# Side-chain replacements in a minibinder against an EFTs/EF1B dimerisation domain

The target was a translation elongation factor EFTs/EF1B dimerisation domain-containing protein from a Xanthomonadales bacterium.

Target sequence: MSRPSAPALRYREAYVHENRIGVLVEFALESEFTMRIDAFGELARQVAMQIAATDPSSLEALLEQAWLRAPERSVATHIGQVGAVLQERLEIARFIRWG

Starting binder sequence: MSAREIIREALEERLEEAKRGIEHFKKVYRNVKRLLESGEDKELAARIGKEATKTGIKFLEEIDFIKRLLRELD

Folding the sequences together gives this model.
Amino acid sequence: MSRPSAPALRYREAYVHENRIGVLVEFALESEFTMRIDAFGELARQVAMQIAATDPSSLEALLEQAWLRAPERSVATHIGQVGAVLQERLEIARFIRWG
Amino acid sequence: MSAREIIREALEERLEEAKRGIEHFKKVYRNVKRLLESGEDKELAARIGKEATKTGIKFLEEIDFIKRLLRELD
Repeated sequence: MSRPSAPALRYREAYVHENRIGVLVEFALESEFTMRIDAFGELARQVAMQIAATDPSSLEALLEQAWLRAPERSVATHIGQVGAVLQERLEIARFIRWG
Repeated sequence: MSAREIIREALEERLEEAKRGIEHFKKVYRNVKRLLESGEDKELAARIGKEATKTGIKFLEEIDFIKRLLRELD
């Protein structure tokens, strides 16, 4: 089957730690329904906080990290688990960390 | 395009978005029910199920409101 295009919707989460570290992370997703789900908003914030804490060198490095709140799974696996319950693709499109 | 026509098109676009939200809610609801019955991901499924129900109700209310506005435009 042909590869589907990237999810069309974007959700952006910002996190600033102690006026020192700034993170902006962008998620790609498929539905406005999910944008209204608190569990998704919490996921986005937790990812932003993990980026702030760990300073990953790349998106690939971030996705391979152990999820800080549940280290038996990777960041990628955790995002996939949330997406599976929500019945849609959730992807990190990009992020920036300033600090 | 007239102001009335612009408003009607915007309302119709919002209506279609709300209908897509309901269709996604139905998919999530079915999946949450399955997960709860199987015991898989119970805590996350239960949380998302509660949140999805609230969100689904809000989409239904939006659909009803938009349909009333469209009737006012004739």

All structures and effects on binding described here were computed, and none was measured experimentally.

## The loop and the faces of both helices

The first variant carried D41M in the binder's loop, where the aspartate had hydrogen-bonded to target Q81. The replacement was predicted to be helpful, and this variant became the template, the best design so far and the basis for further edits. M41 packed against target Q81 and V85, while binder R14 lost its salt bridge to target E32. A flexible nonpolar side chain probably suited the surface around V85 better than a carboxylate.

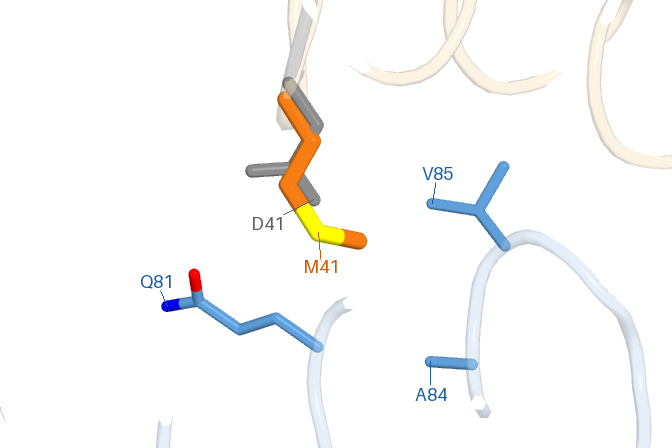
D41M near target Q81, A84 and V85, with the old side chain gray, the new one orange and target residues blue. These views use one predicted model apiece and draw its polar contacts as dashes; the discussion ignores those that don't recur across predictions.

G21K replaced a helix 1 glycine that had only grazed target F33. The calculation strongly disfavored it. K21 lay against target E32 and F33 but brought its positive charge near target R36, which lost its contacts with binder T55 and E62. Crowding and repulsion were plausible causes.

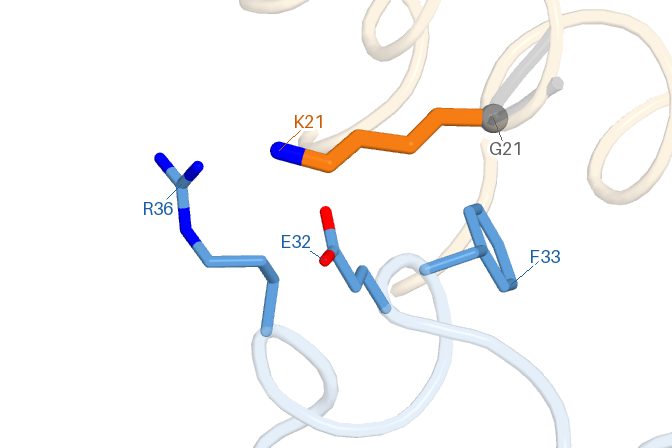
G21K beside target E32, F33 and R36.

E51P/E62I changed helix 2, where E51 had packed against target I37, D38 and A39 and hydrogen-bonded to the backbone of the latter two, and E62 had formed a salt bridge with target R36. The pair was predicted to be harmful. Neither new residue kept a steady target contact. The lost polar interactions could have explained this, as could proline's tendency to distort a helix.

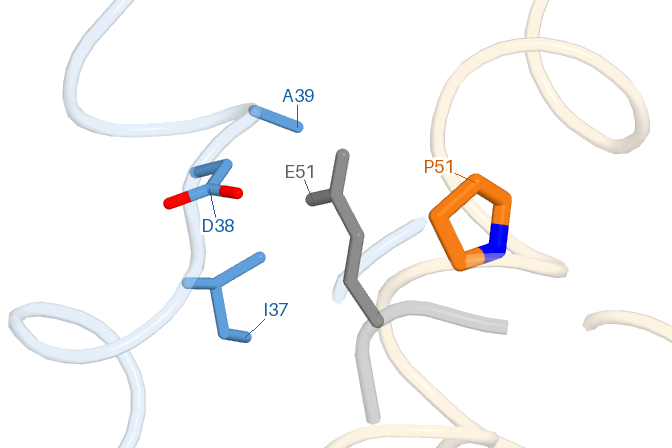
E51P beside target I37, D38 and A39.

R14K/H24K combined two helix 1 replacements. R14 had no stable target contact in the template, whereas H24 rested on target S31 and F33 and hydrogen-bonded to the backbone of target L86. The calculation favored this variant, which became the new template. K24 kept those interactions and added a hydrogen bond to the target Q87 backbone, along with packing and a salt bridge at target E88. K14 made no steady contact, so the reach and charge of K24 seemed the likelier explanation, although neither replacement was tested alone.

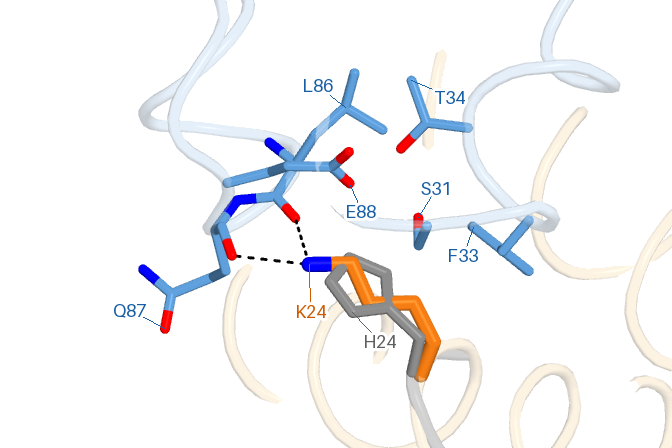
H24K among target S31, F33, T34, L86, Q87 and E88.

In E51M/T55S, the binder gave up the glutamate bonded to the backbone of target D38 and A39, and a threonine resting on target F33 and R36. This was predicted to be very harmful. M51 packed against target D38, A39 and E42 without hydrogen bonding, while S55 bonded to the backbone of target R36 and D38 but no longer touched F33. These new interactions apparently could not substitute for the old ones, even though the like-charge pairing of binder E51 with target D38 was gone.

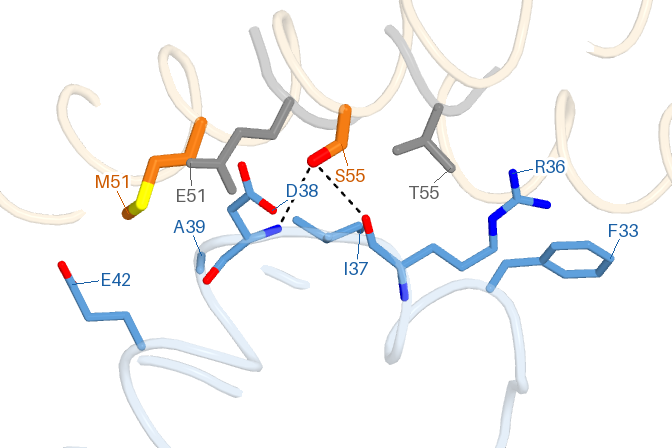
E51M/T55S with target F33, R36, I37, D38, A39 and E42.

K24F/I48Y replaced the lysine bound to target L86, Q87 and E88, and a helix 2 isoleucine nestled against target A39, V85 and L86. It was disfavored by the calculation. F24 retained only the packing on target S31 and F33. Y48 additionally reached target I37 and V82 and hydrogen-bonded to the A39 backbone. Either the lost polar contacts at position 24 or the extra bulk at position 48 could have been responsible.

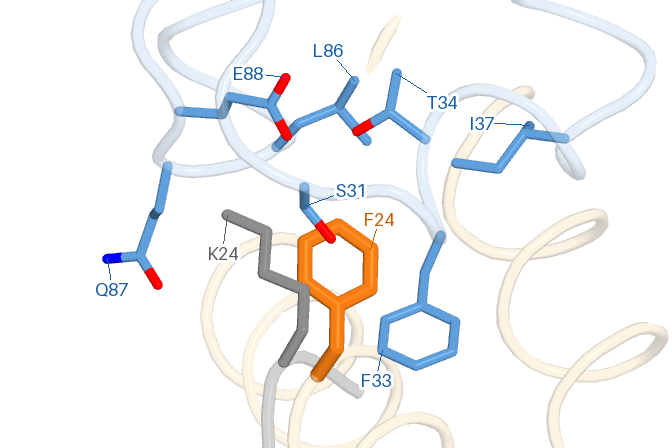
K24F among target S31, F33, T34, I37, L86, Q87 and E88.

## The edges of the interface and outlying positions

Binder N31, in helix 1, had hydrogen-bonded to the backbone of target A84 and V85 and leaned on target Q87. Its replacement in N31V was predicted to be harmful. V31 still touched Q87, but a valine side chain cannot form hydrogen bonds, which was the likely cost.

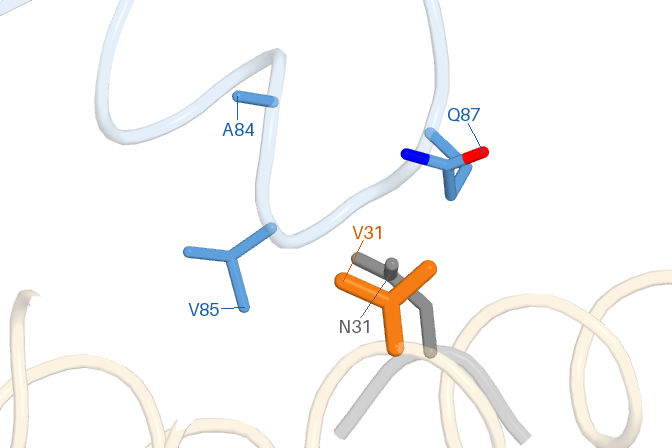
N31V beside target A84, V85 and Q87.

I7L altered a helix 1 residue with no lasting target contact. It was predicted to be harmless, and the template was kept. L7 also stayed clear of the target, as expected for a conservative change outside the interface.

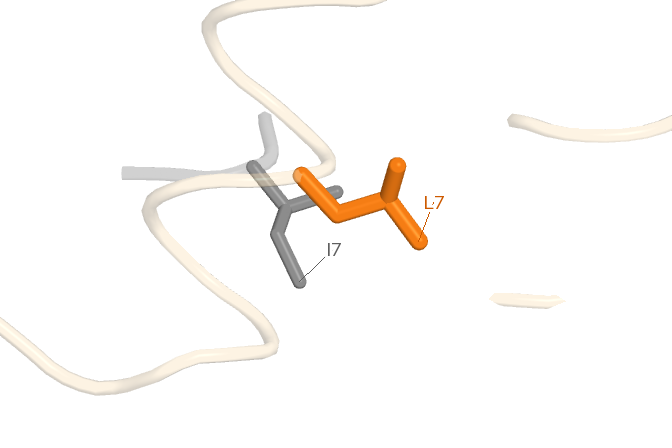
I7L, with no target residue close enough to be drawn.

R47I replaced a helix 2 arginine that had rested on target A39. The calculation neither favored nor disfavored it. I47 only brushed A39, suggesting that the arginine's contact had contributed little.

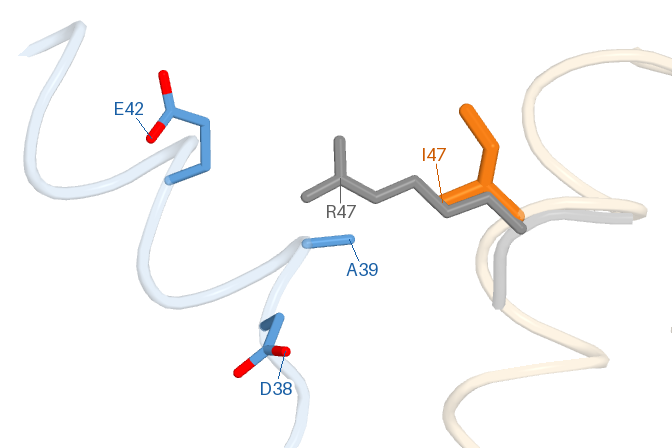
R47I near target D38, A39 and E42.

A45T enlarged a helix 2 residue that had scarcely reached target V85. The predicted effect was neutral. T45 packed against V85, but this added contact was apparently too minor to matter.

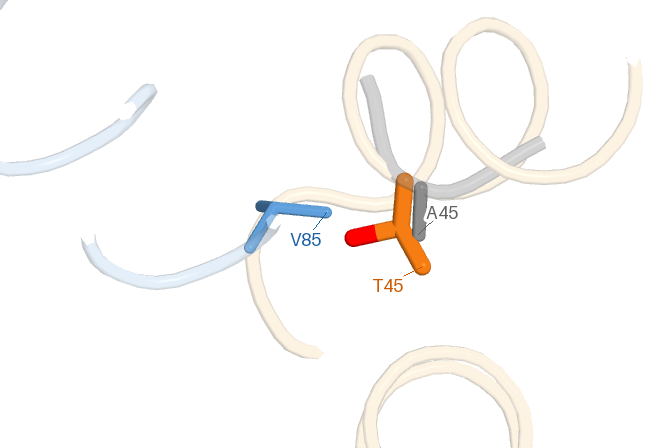
A45T beside target V85.

F59A removed a helix 2 aromatic ring that had lain against target F33 and R36. The truncation was predicted to be harmless. A59 had no steady target contact, and binder V28 lost touch with F33, while binder E17 gained a salt bridge to R36. Either the ring had mattered little or the new bridge compensated.

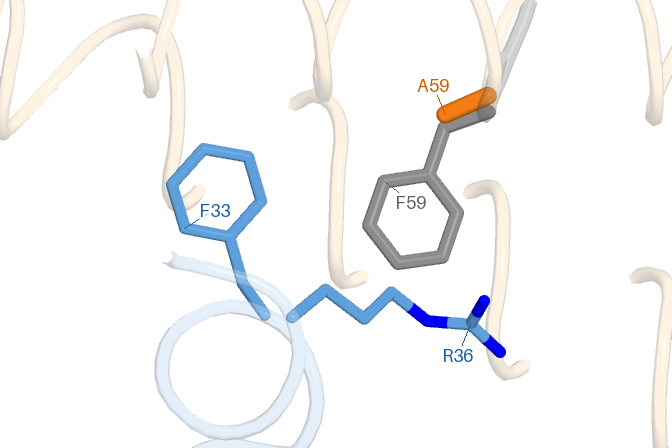
F59A near target F33 and R36.

F65E introduced a charge further along helix 2, where the phenylalanine had not engaged the target. The calculation was essentially indifferent. E65 likewise made no stable target contact, which probably explained the tolerance.

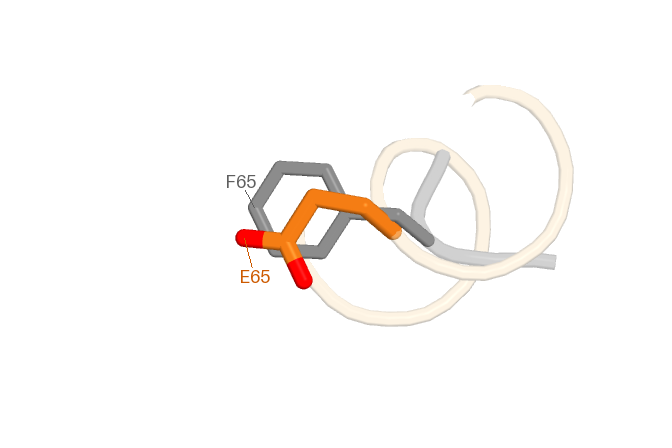
F65E, with no target residue within drawing range.

## Around target V85, E32 and A39

V28T/L35D changed two helix 1 residues: V28 had packed against target F33 and L86, and L35 against target V85. The pair was strongly disfavored by the calculation. No reliable bound arrangement emerged, so new contacts could not be assigned. Placing a hydroxyl and a charge against nonpolar surface was a plausible cause, but their separate effects were unknown.

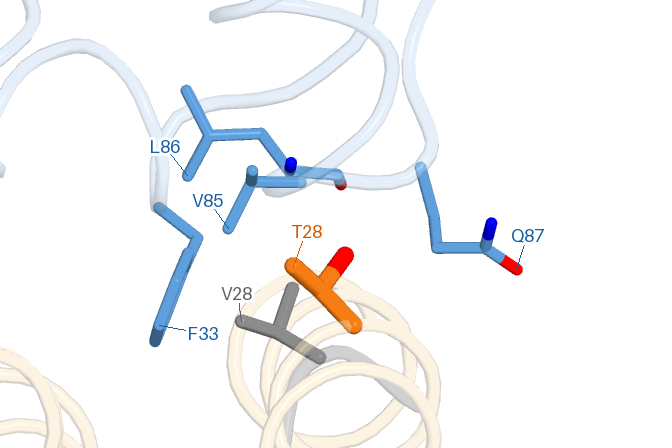
V28T near target F33, V85, L86 and Q87, with the variant superimposed on the earlier design's pose.

E17M replaced a helix 1 glutamate that had touched the similarly charged target E32. It was predicted to be harmless but offered no advantage over the template. M17 still packed against E32, so the charge repulsion it removed had probably been weak.

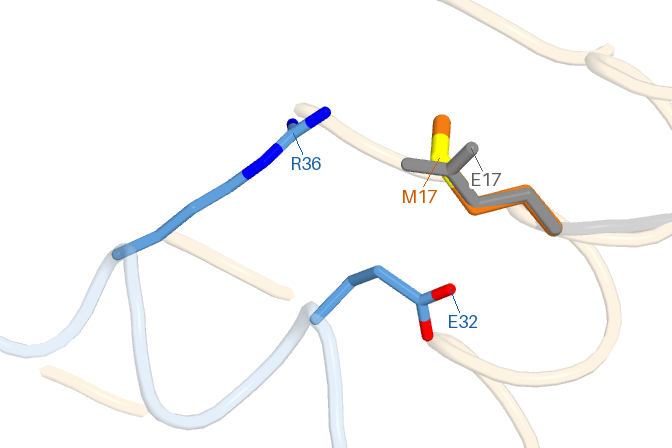
E17M near target E32 and R36.

A45G/R47F altered the helix 2 alanine at the fringe of target V85 and the arginine on target A39. The combination was predicted to be highly harmful. G45 and F47 made much the same contacts as before, but binder I48 lost its packing on A39 and binder E51 lost its hydrogen bonds to the backbone of target D38 and A39. Both positions had tolerated other replacements, so glycine's flexibility or the rigid aromatic ring may have unsettled the helix.

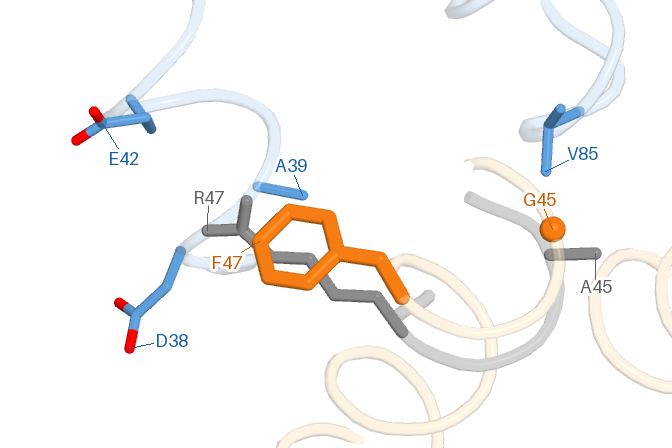
A45G/R47F with target D38, A39, E42 and V85.

K24H/L44E restored histidine in place of the lysine paired with target E88, and replaced a helix 2 leucine that had covered target Q81, V82 and V85. The calculation disfavored it by a wide margin. H24 hydrogen-bonded to E88 and the target L86 backbone but lacked the salt bridge and the bond to the target Q87 backbone, while E44 touched only V85. Because earlier templates had accommodated H24, the charge on this largely nonpolar patch may have accounted for much of the loss.

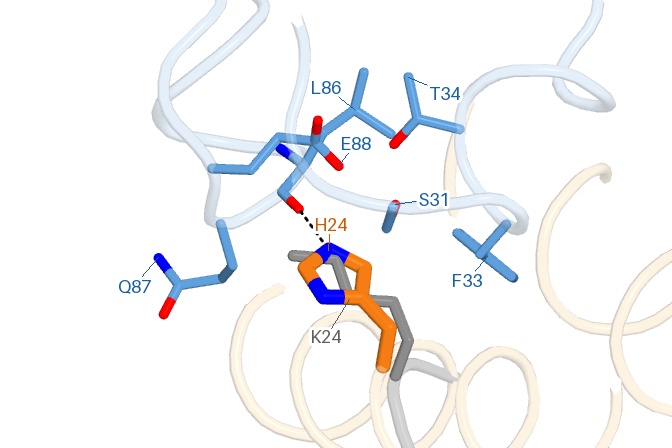
K24H among target S31, F33, T34, L86, Q87 and E88.

## The resulting interface

The best design overall carried R14K/H24K/D41M. It was predicted to bind better than the starting binder, with a confidently modelled interface.

Final binder sequence: MSAREIIREALEEKLEEAKRGIEKFKKVYRNVKRLLESGEMKELAARIGKEATKTGIKFLEEIDFIKRLLRELD

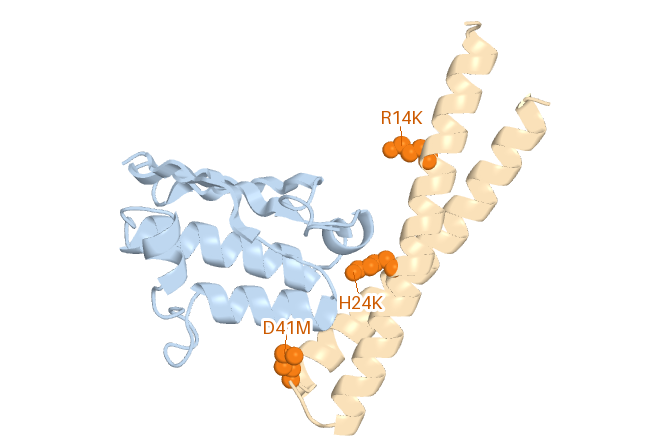
The final complex, with the target pale blue, the binder pale orange and the side chains that differ from the start as orange spheres.

The predictions favored nonpolar cover for target F33, V82, V85 and L86, supplied by binder V28, L35, M41, L44 and I48 among others. They also favored polar side chains able to reach the target backbone: N31 for target A84 and V85, E51 for target D38 and A39, and K24 for target L86 and Q87, with its positive charge paired to target E88. The evidence for M41 and N31 came from single replacements, whereas that for V28, L35, L44, I48, K24 and E51 came from combined ones.

Binder positions 7, 17, 45, 47, 59 and 65 each accepted a replacement without predicted gain. The calculations argued against lysine at binder position 21, close to target R36, and against losing the hydrogen bonds to the target backbone. With less certainty about the individual causes, they also disfavored acidic side chains facing target V85, proline or glycine within helix 2, and aromatic residues at binder positions 47 and 48.